Interface mutations in a minibinder directed against a VapC family toxin

The target was a type II toxin-antitoxin system VapC family toxin from Cytophagales, with the sequence: MGTAYLLDTNAISKGLRGLFSEDGLAFFRSVVDTEANFSVITRIELLGFNPEDSKTEQTFQLFISEGYEYELTEEIVQATINLRKTVKIKLPDAIIAATALVHKMTLVSDNDTDFLRVPKLKYVNPARL

The starting design was an 86-residue helical minibinder: SDELNALIDEATRELAREGFASADTRLGLMVALLLAHMRVRKQHREEAEARGESPVFSPGQREAIKAETREVLLAAVAELKAEQAQ

Predicted starting complex, target first:
């Protein structure tokens, strides 16, 4: 049984734009080779961003259409509520962290400041590899 | 996987020998390969789920996914070469 990973918005954006070191990109590729999981919040953030480059926008759209999206279920809503009672964290990040916790996934992100404060959250930052 | 990373590296070196060497070319091949692999894996997962089978791929399924993904990458390389020749 291998580790399952949840990718946040910046991890996907940087990975697809080649903005990690070779080690970080190799890790990003290995995660996607297993399965690219992300929250519906990540779809909203990634596709709600208006990049200057239409090729980048098309790449993001294809990635989202081919990956595995996790819905905002009642279980994740409750986990998000509980998390925000104990950790000062913005709502989109709380939902993403809660999604990883509920589904027992390791979160892949470059937001050390927020995510290292989340209890029991498994976390990898490709930029520090 | 190591095998797919090796495919990216091999294709990049092939295109470099043909005069297409650039960071944009390597990034483009990486993205194309990732997207192809995701699509192929998704098709296999959906077929397995339709049959009520485990979401964990068998060795035979993994080999089929790699072979199909390799063919997509080779087609993309051929298209780049054809576009450059025009």
């Amino acid at each position: 049984m291998g580790t399952a990973y949840l990718l946040d918005t910046n991890a996907i954006s940087k990975g697809l734009r080649g903005l990690f070191s070779e080690d970080g990109l190799a890790f990003f590729r290995s995660v996607v080779d297993t399965e690219a999981n992300f929250s519906v919040i990540t779809r909203i953030e990634l596709l709600g961003f208006n990049p200057e480059d239409s090729k980048t926008e098309q790449t993001f759209q294809l990635f989202i259409s081919e990956g595995y999206e996790y819905e905002l279920t009642e279980e994740i809503v409750q986990a998000t509520i509980n998390l925000r009672k104990t950790v000062k964290i913005k709502l989109p990040d709380a939902i993403i962290a809660a999604t990883a916790l509920v589904h027992k996934m390791t979160l892949v992100s470059d937001n050390d400041t927020d995510f290292l404060r989340v209890p029991k959250l498994k976390y990898v930052n490709p930029a520090r590899l | 996987s190591d095998e797919l990373n090796a495919l990216i590296d091999e294709a990049t070196r092939e295109l470099a020998r043909e005069g297409f060497a650039s960071a944009d070319t390597r990034l483009g091949l990486m993205v194309a390969l990732l997207l192809a692999h995701m699509r192929v894996r998704k098709q296999h997962r959906e077929e397995a789920e339709a049959r009520g089978e485990s979401p964990v791929f068998s060795p035979g399924q993994r080999e089929a996914i790699k072979a199909e993904t390799r063919e997509v990458l080779l087609a993309a390389v051929a298209e780049l070469k054809a576009e450059q020749a025009q």

The site on the target was mostly helical. It combined hydrophobic residues (Leu16, Phe28, Val32, Leu62 and Phe63) with basic ones (Arg17 and Arg29) and acidic ones (Asp33, Glu35 and Glu66). The binder faced it with its N-terminal region and second helix. Each trial mutated the working design, meaning the best binder up to that point. All structures and binding outcomes described here were computed, and none was measured.

1. When Asp2Gly/Leu34Ile was applied, predicted binding strengthened. In the N-terminal loop, Asp2 had made no stable contact, whereas Gly2 grazed target Asp33. In helix 2, Leu34 had rested against target Phe28, Arg29 and Val32, of which Ile34 kept Arg29. The backbones of binder Glu3 and Leu4 gained hydrogen bonds to target Asp33, and binder Asn5 bonded to the backbone of target Ala26. Removing a negative charge may have let the N-terminus approach the aspartate, although neither mutation was tested alone. Both were carried forward.

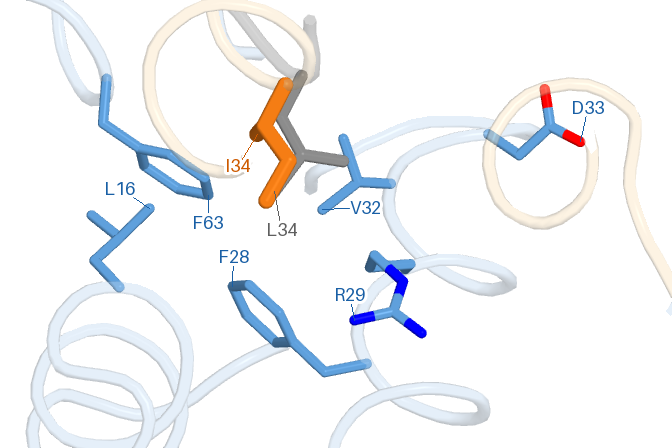
Leu34Ile is shown near target Phe28, Arg29 and Val32, with the old side chain in gray, the new one in orange and target residues in blue. The close-ups each come from a single predicted structure, whose polar contacts are dashed; the discussion ignores those that don't recur across predictions.

2. For modelled binding, His37Phe was highly beneficial. His37, in helix 2, had hydrogen-bonded to the side chain and backbone of target Asp33, while Phe37 simply lay against that residue. Arg62, in binder helix 3, now formed a salt bridge with the aspartate, binder Arg41 shifted a backbone hydrogen bond from target Thr34 to Val32, and binder Val31 reached target Thr59. The nonpolar ring plausibly freed the aspartate for a charged partner. Phe37 joined the working design.

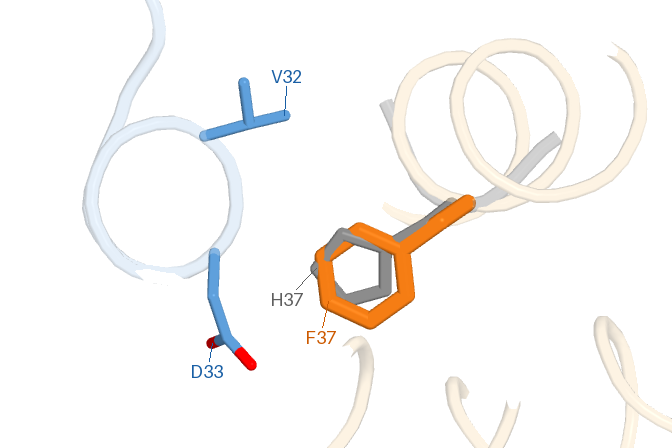
His37Phe is shown beside target Val32 and Asp33.

3. Under Arg45Tyr, the predicted affinity moved downward. Arg45, in helix 2, had formed a salt bridge with target Glu35, which the neutral tyrosine only brushed. Loss of the charge pair was the likely cause, and arginine was retained.

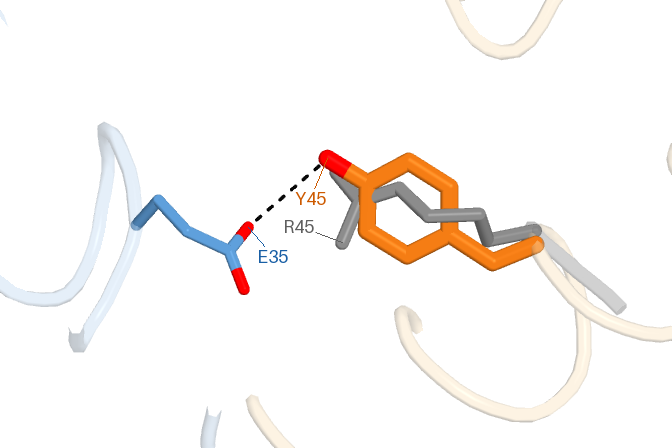
Arg45Tyr is shown with target Glu35.

4. When Val31Ala was introduced, computed binding persisted essentially unchanged. Val31, in helix 2, had leaned on target Leu16 and Thr59, which the shorter alanine scarcely reached. Binder Leu27 and Met30 also lost contact with target Arg17 and Arg29, respectively. This packing apparently contributed little, but without a gain the working design kept valine.

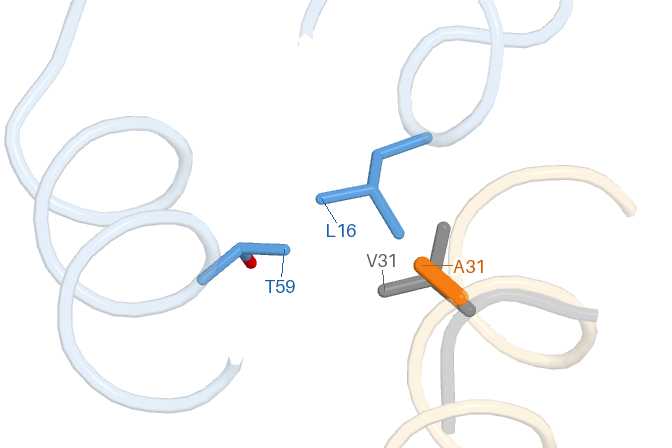
Val31Ala is shown with target Leu16 and Thr59.

5. For predicted binding, Arg41Tyr was harmful. From helix 2, Arg41 had hydrogen-bonded to the backbones of target Val32 and Asp33 and formed a salt bridge with target Glu35. Tyrosine lay against target Thr34 and Glu35 and bonded to the threonine's backbone, while binder Arg62 gained a bond to the backbone of target Asp33. These contacts seemingly could not replace those of the charged guanidinium group, and the mutation was discarded.

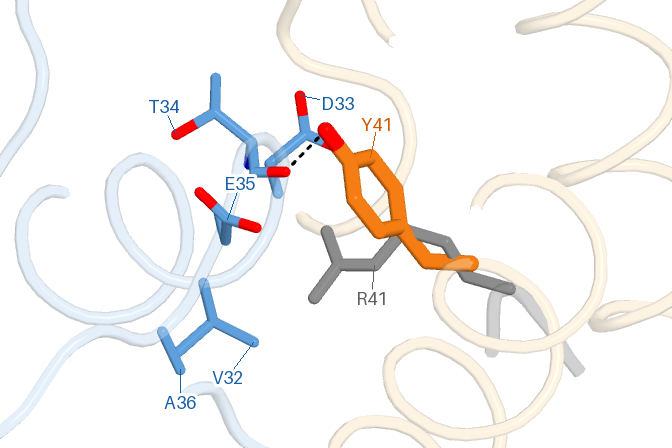
Arg41Tyr is shown along target residues Val32 to Ala36.

6. Under Glu3Arg/Arg62Tyr, the modelled affinity fell. In helix 1, Arg3 replaced a like-charge approach to target Asp33 with a salt bridge, packing and an added hydrogen bond. In helix 3, Tyr62 gave up the existing bridge to that aspartate and only skimmed the target. The loss may have outweighed the gain, though the pairing left the cause unresolved. Neither mutation was kept.

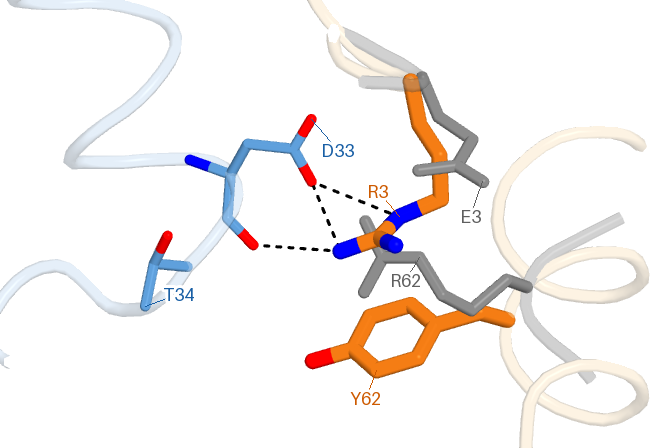
Glu3Arg/Arg62Tyr is shown with target Asp33 and Thr34.

7. When Leu35Met/Met38Phe was applied, predicted binding weakened sharply. In the middle of helix 2, Leu35 had contacted target Thr59, Leu62 and Phe63, and Met38 had sat among target Val32, Phe63 and Glu66. The variant could not be placed reliably on the target, so its contacts were unknown. A rigid ring may have fitted poorly where flexible methionine had been, but the change at position 35 could also have been responsible. The pair was rejected.

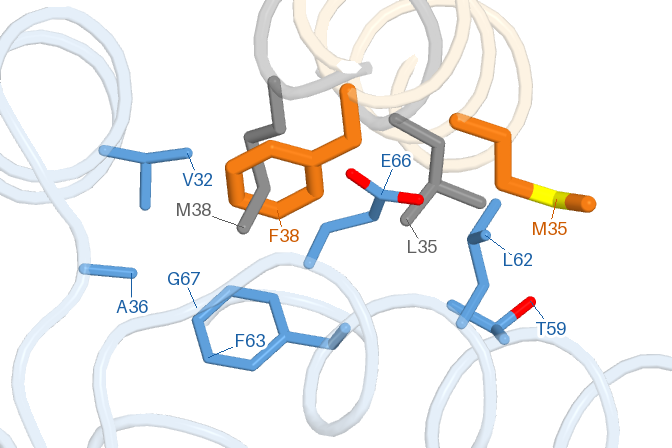
Leu35Met/Met38Phe is shown among target Val32, Thr59, Leu62, Phe63 and Glu66.

8. For computed binding, Arg41Tyr/Lys42Val was severely harmful. Lys42, next to the polar network of Arg41 in helix 2, had hydrogen-bonded to the backbone of target Ser65 and lain along target Glu66. No dependable bound arrangement emerged for the variant, which was dropped. Since Arg41Tyr alone had cost less, the short, nonpolar valine probably added to the damage.

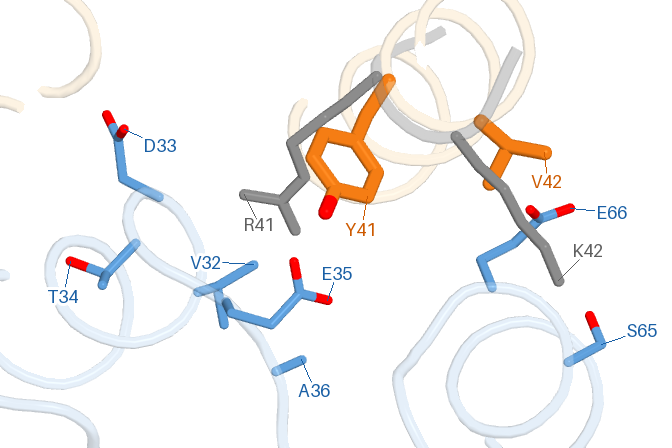
Arg41Tyr/Lys42Val is superimposed on the earlier design's pose, near target Asp33, Glu35, Ser65 and Glu66.

9. Under Asn5Phe, the expected affinity declined. Asn5, in helix 1, had hydrogen-bonded to target Arg29 and the backbone of target Ala26, whereas Phe5 bonded only through its own backbone, to target Asp33. Binder Leu4, Val31 and Ile34 also lost some packing. The small amide appeared to help seat helix 1, and it stayed in the working design.

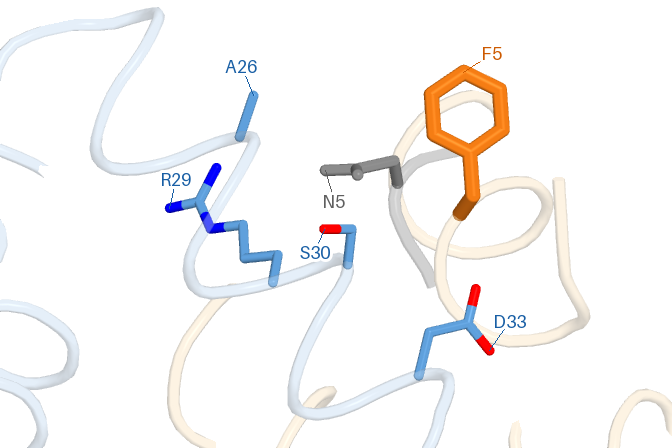
Asn5Phe is shown with target Ala26, Arg29, Ser30 and Asp33.

10. When Arg41His/Arg62Tyr was introduced, modelled binding became much weaker. The salt bridges to target Glu35 and Asp33 disappeared, leaving His41 bonded to the backbone of target Thr34 and Tyr62 in only marginal contact. Binder Glu3 also lost its backbone bond to target Asp33. New packing of binder Ile34 against target Phe28 and Val32 apparently could not offset the lost charge pairs, so both arginines were retained.

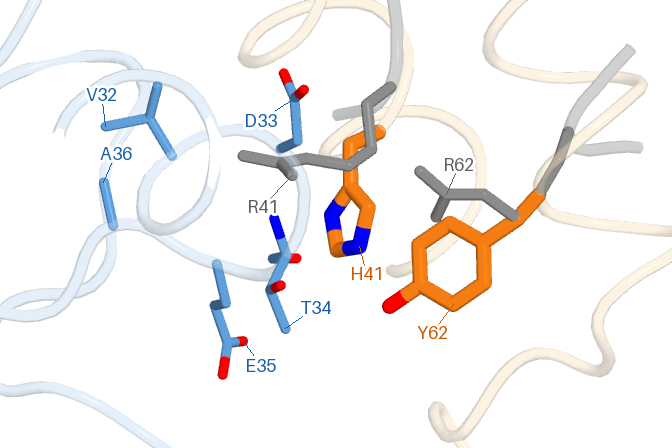
Arg41His/Arg62Tyr is shown along target residues Val32 to Ala36.

11. For predicted binding, Met38Gln/Arg62Ile was very damaging. The mutations put a polar amide where methionine had met target Val32 and Phe63, and removed the arginine that had paired with target Asp33. Either could have explained the result, but the variant's position on the target was too uncertain to assign contacts. It was set aside.

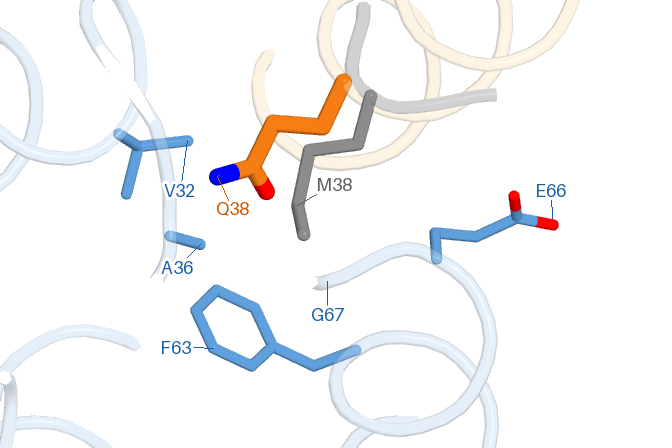
Met38Gln is superimposed on the earlier design's pose, near target Val32, Phe63 and Glu66.

12. Under Arg39Pro, the computed affinity dropped steeply. Proline still touched target Glu66, as arginine had, but binder Arg62 lost its salt bridge to target Asp33 and binder Arg41 shifted a backbone bond from target Val32 to Thr34. Proline lacks the amide hydrogen needed within a helix, so it may have distorted helix 2, besides removing a positive charge near a glutamate. Arg39 was kept.

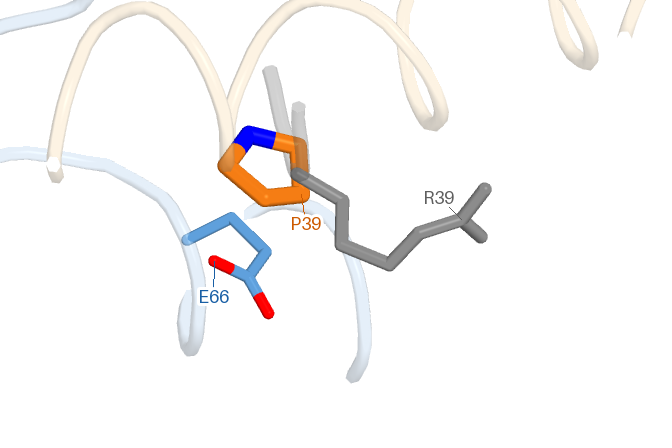
Arg39Pro is shown beside target Glu66.

13. When Gly2Arg/Leu4Ala was applied, predicted binding weakened greatly. Leu4, in helix 1, had nestled against target Arg29, Val32 and Asp33, but neither Ala4 nor Arg2 held a lasting contact. Binder Glu3 and Asn5 also lost their hydrogen bonds to target Asp33 and Ala26, respectively. The N-terminus seemed to have loosened, whether through loss of leucine's bulk or glycine's flexibility, and the pair was discarded.

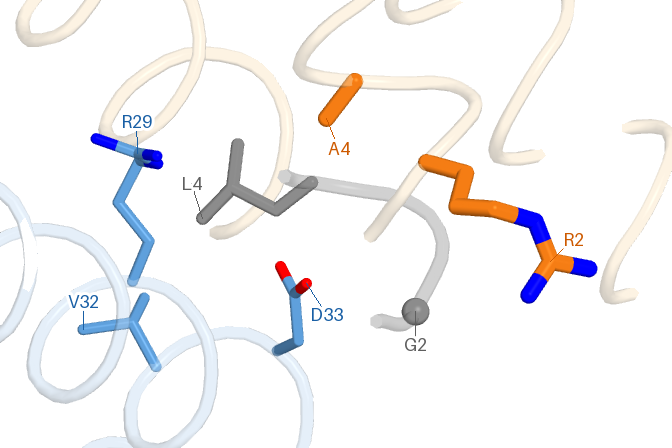
Gly2Arg/Leu4Ala is shown with target Arg29, Val32 and Asp33.

14. For modelled binding, Ile8Val/Ala32Lys was beneficial. Val8, in helix 1, rested on target Arg29 as isoleucine had, and binder position 32, in helix 2, made no stable target contact before or after. Binder Val31 lost its contact with target Thr59. The contacts did not explain the improvement. Both mutations entered the working design.

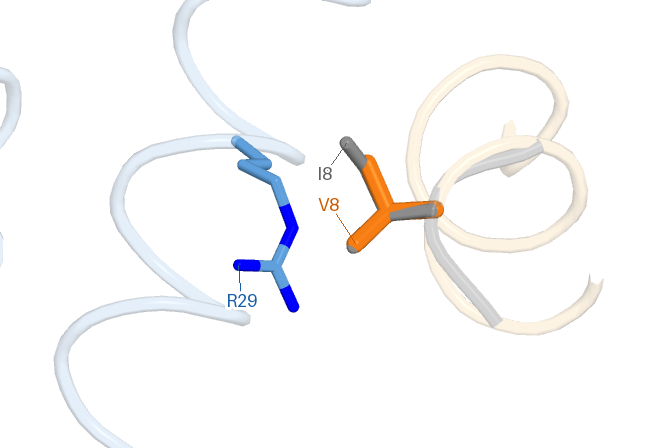
Ile8Val is shown beside target Arg29.

15. Under Gly2Asn/Met38Leu, the predicted affinity hardly moved. Asn2 exchanged glycine's backbone hydrogen bond to target Asp33 for packing against target Ser30 and Asp33. Leu38 preserved methionine's contacts with target Val32, Phe63 and Glu66, suggesting that an aliphatic side chain of similar size was tolerated. The working design was left as it stood.

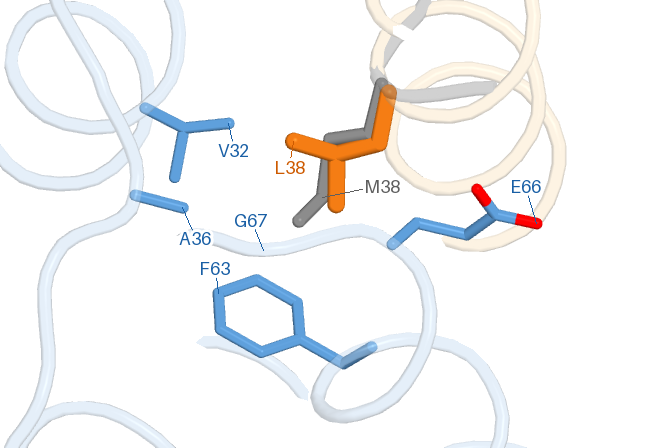
Met38Leu is shown among target Val32, Phe63 and Glu66.

16. When Ser1Glu/Arg41Tyr was introduced, computed binding became far weaker. Tyr41 again bonded to the backbone of target Thr34 while forfeiting arginine's hydrogen bonds and its salt bridge to target Glu35. At the N-terminus, Glu1 lost serine's faint contact with target Asp33. Repulsion from that aspartate may have compounded the loss of arginine, although Ser1Glu was never tested alone. Neither mutation was adopted.

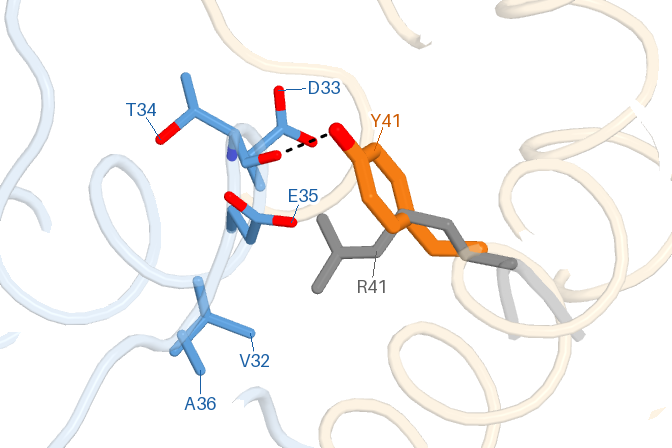
Arg41Tyr is shown with target Val32, Asp33, Thr34 and Glu35.

The best design overall came from trial 14 and carried Asp2Gly/Ile8Val/Ala32Lys/Leu34Ile/His37Phe. It was predicted to bind far better than the starting design, through a confidently modelled interface. Its sequence was: SGELNALVDEATRELAREGFASADTRLGLMVKLILAFMRVRKQHREEAEARGESPVFSPGQREAIKAETREVLLAAVAELKAEQAQ

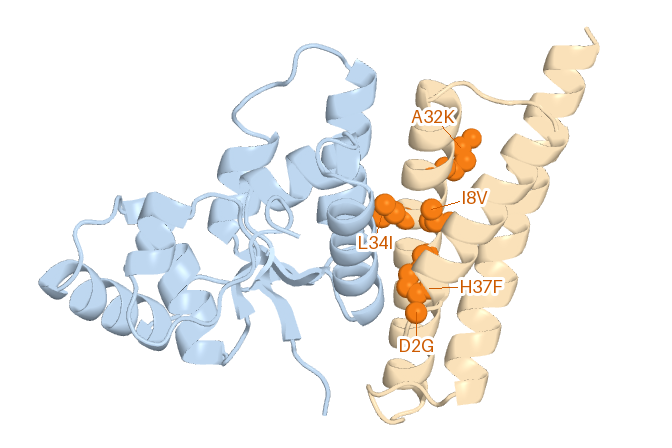
The final complex is shown with the target in pale blue, the binder in pale orange and the side chains that differ from the start as orange spheres.

Taken together, the predictions favored a binder that covered the target's hydrophobic residues with aliphatic side chains and met its acidic ones with positive charge. Binder Ile34, Leu35 and Met38 supplied the central packing, with leucine apparently acceptable at position 38 and alanine at position 31. Binder Arg41 and Arg45 paired with target Glu35, binder Arg62 paired with target Asp33, and binder Arg39 and Lys42 lay against target Glu66. At binder position 37, phenylalanine was strongly preferred to histidine. The favored N-terminus offered backbone hydrogen bonds to target Asp33, supported by a hydrophobic Leu4 and a small, polar Asn5.

The predictions disfavored tyrosine at binder positions 41 and 45, phenylalanine at position 5 and proline at position 39. On the less direct evidence of paired mutations, they also argued against replacing binder Lys42 or Arg62, shortening Leu4, or placing an aromatic or polar side chain at position 38.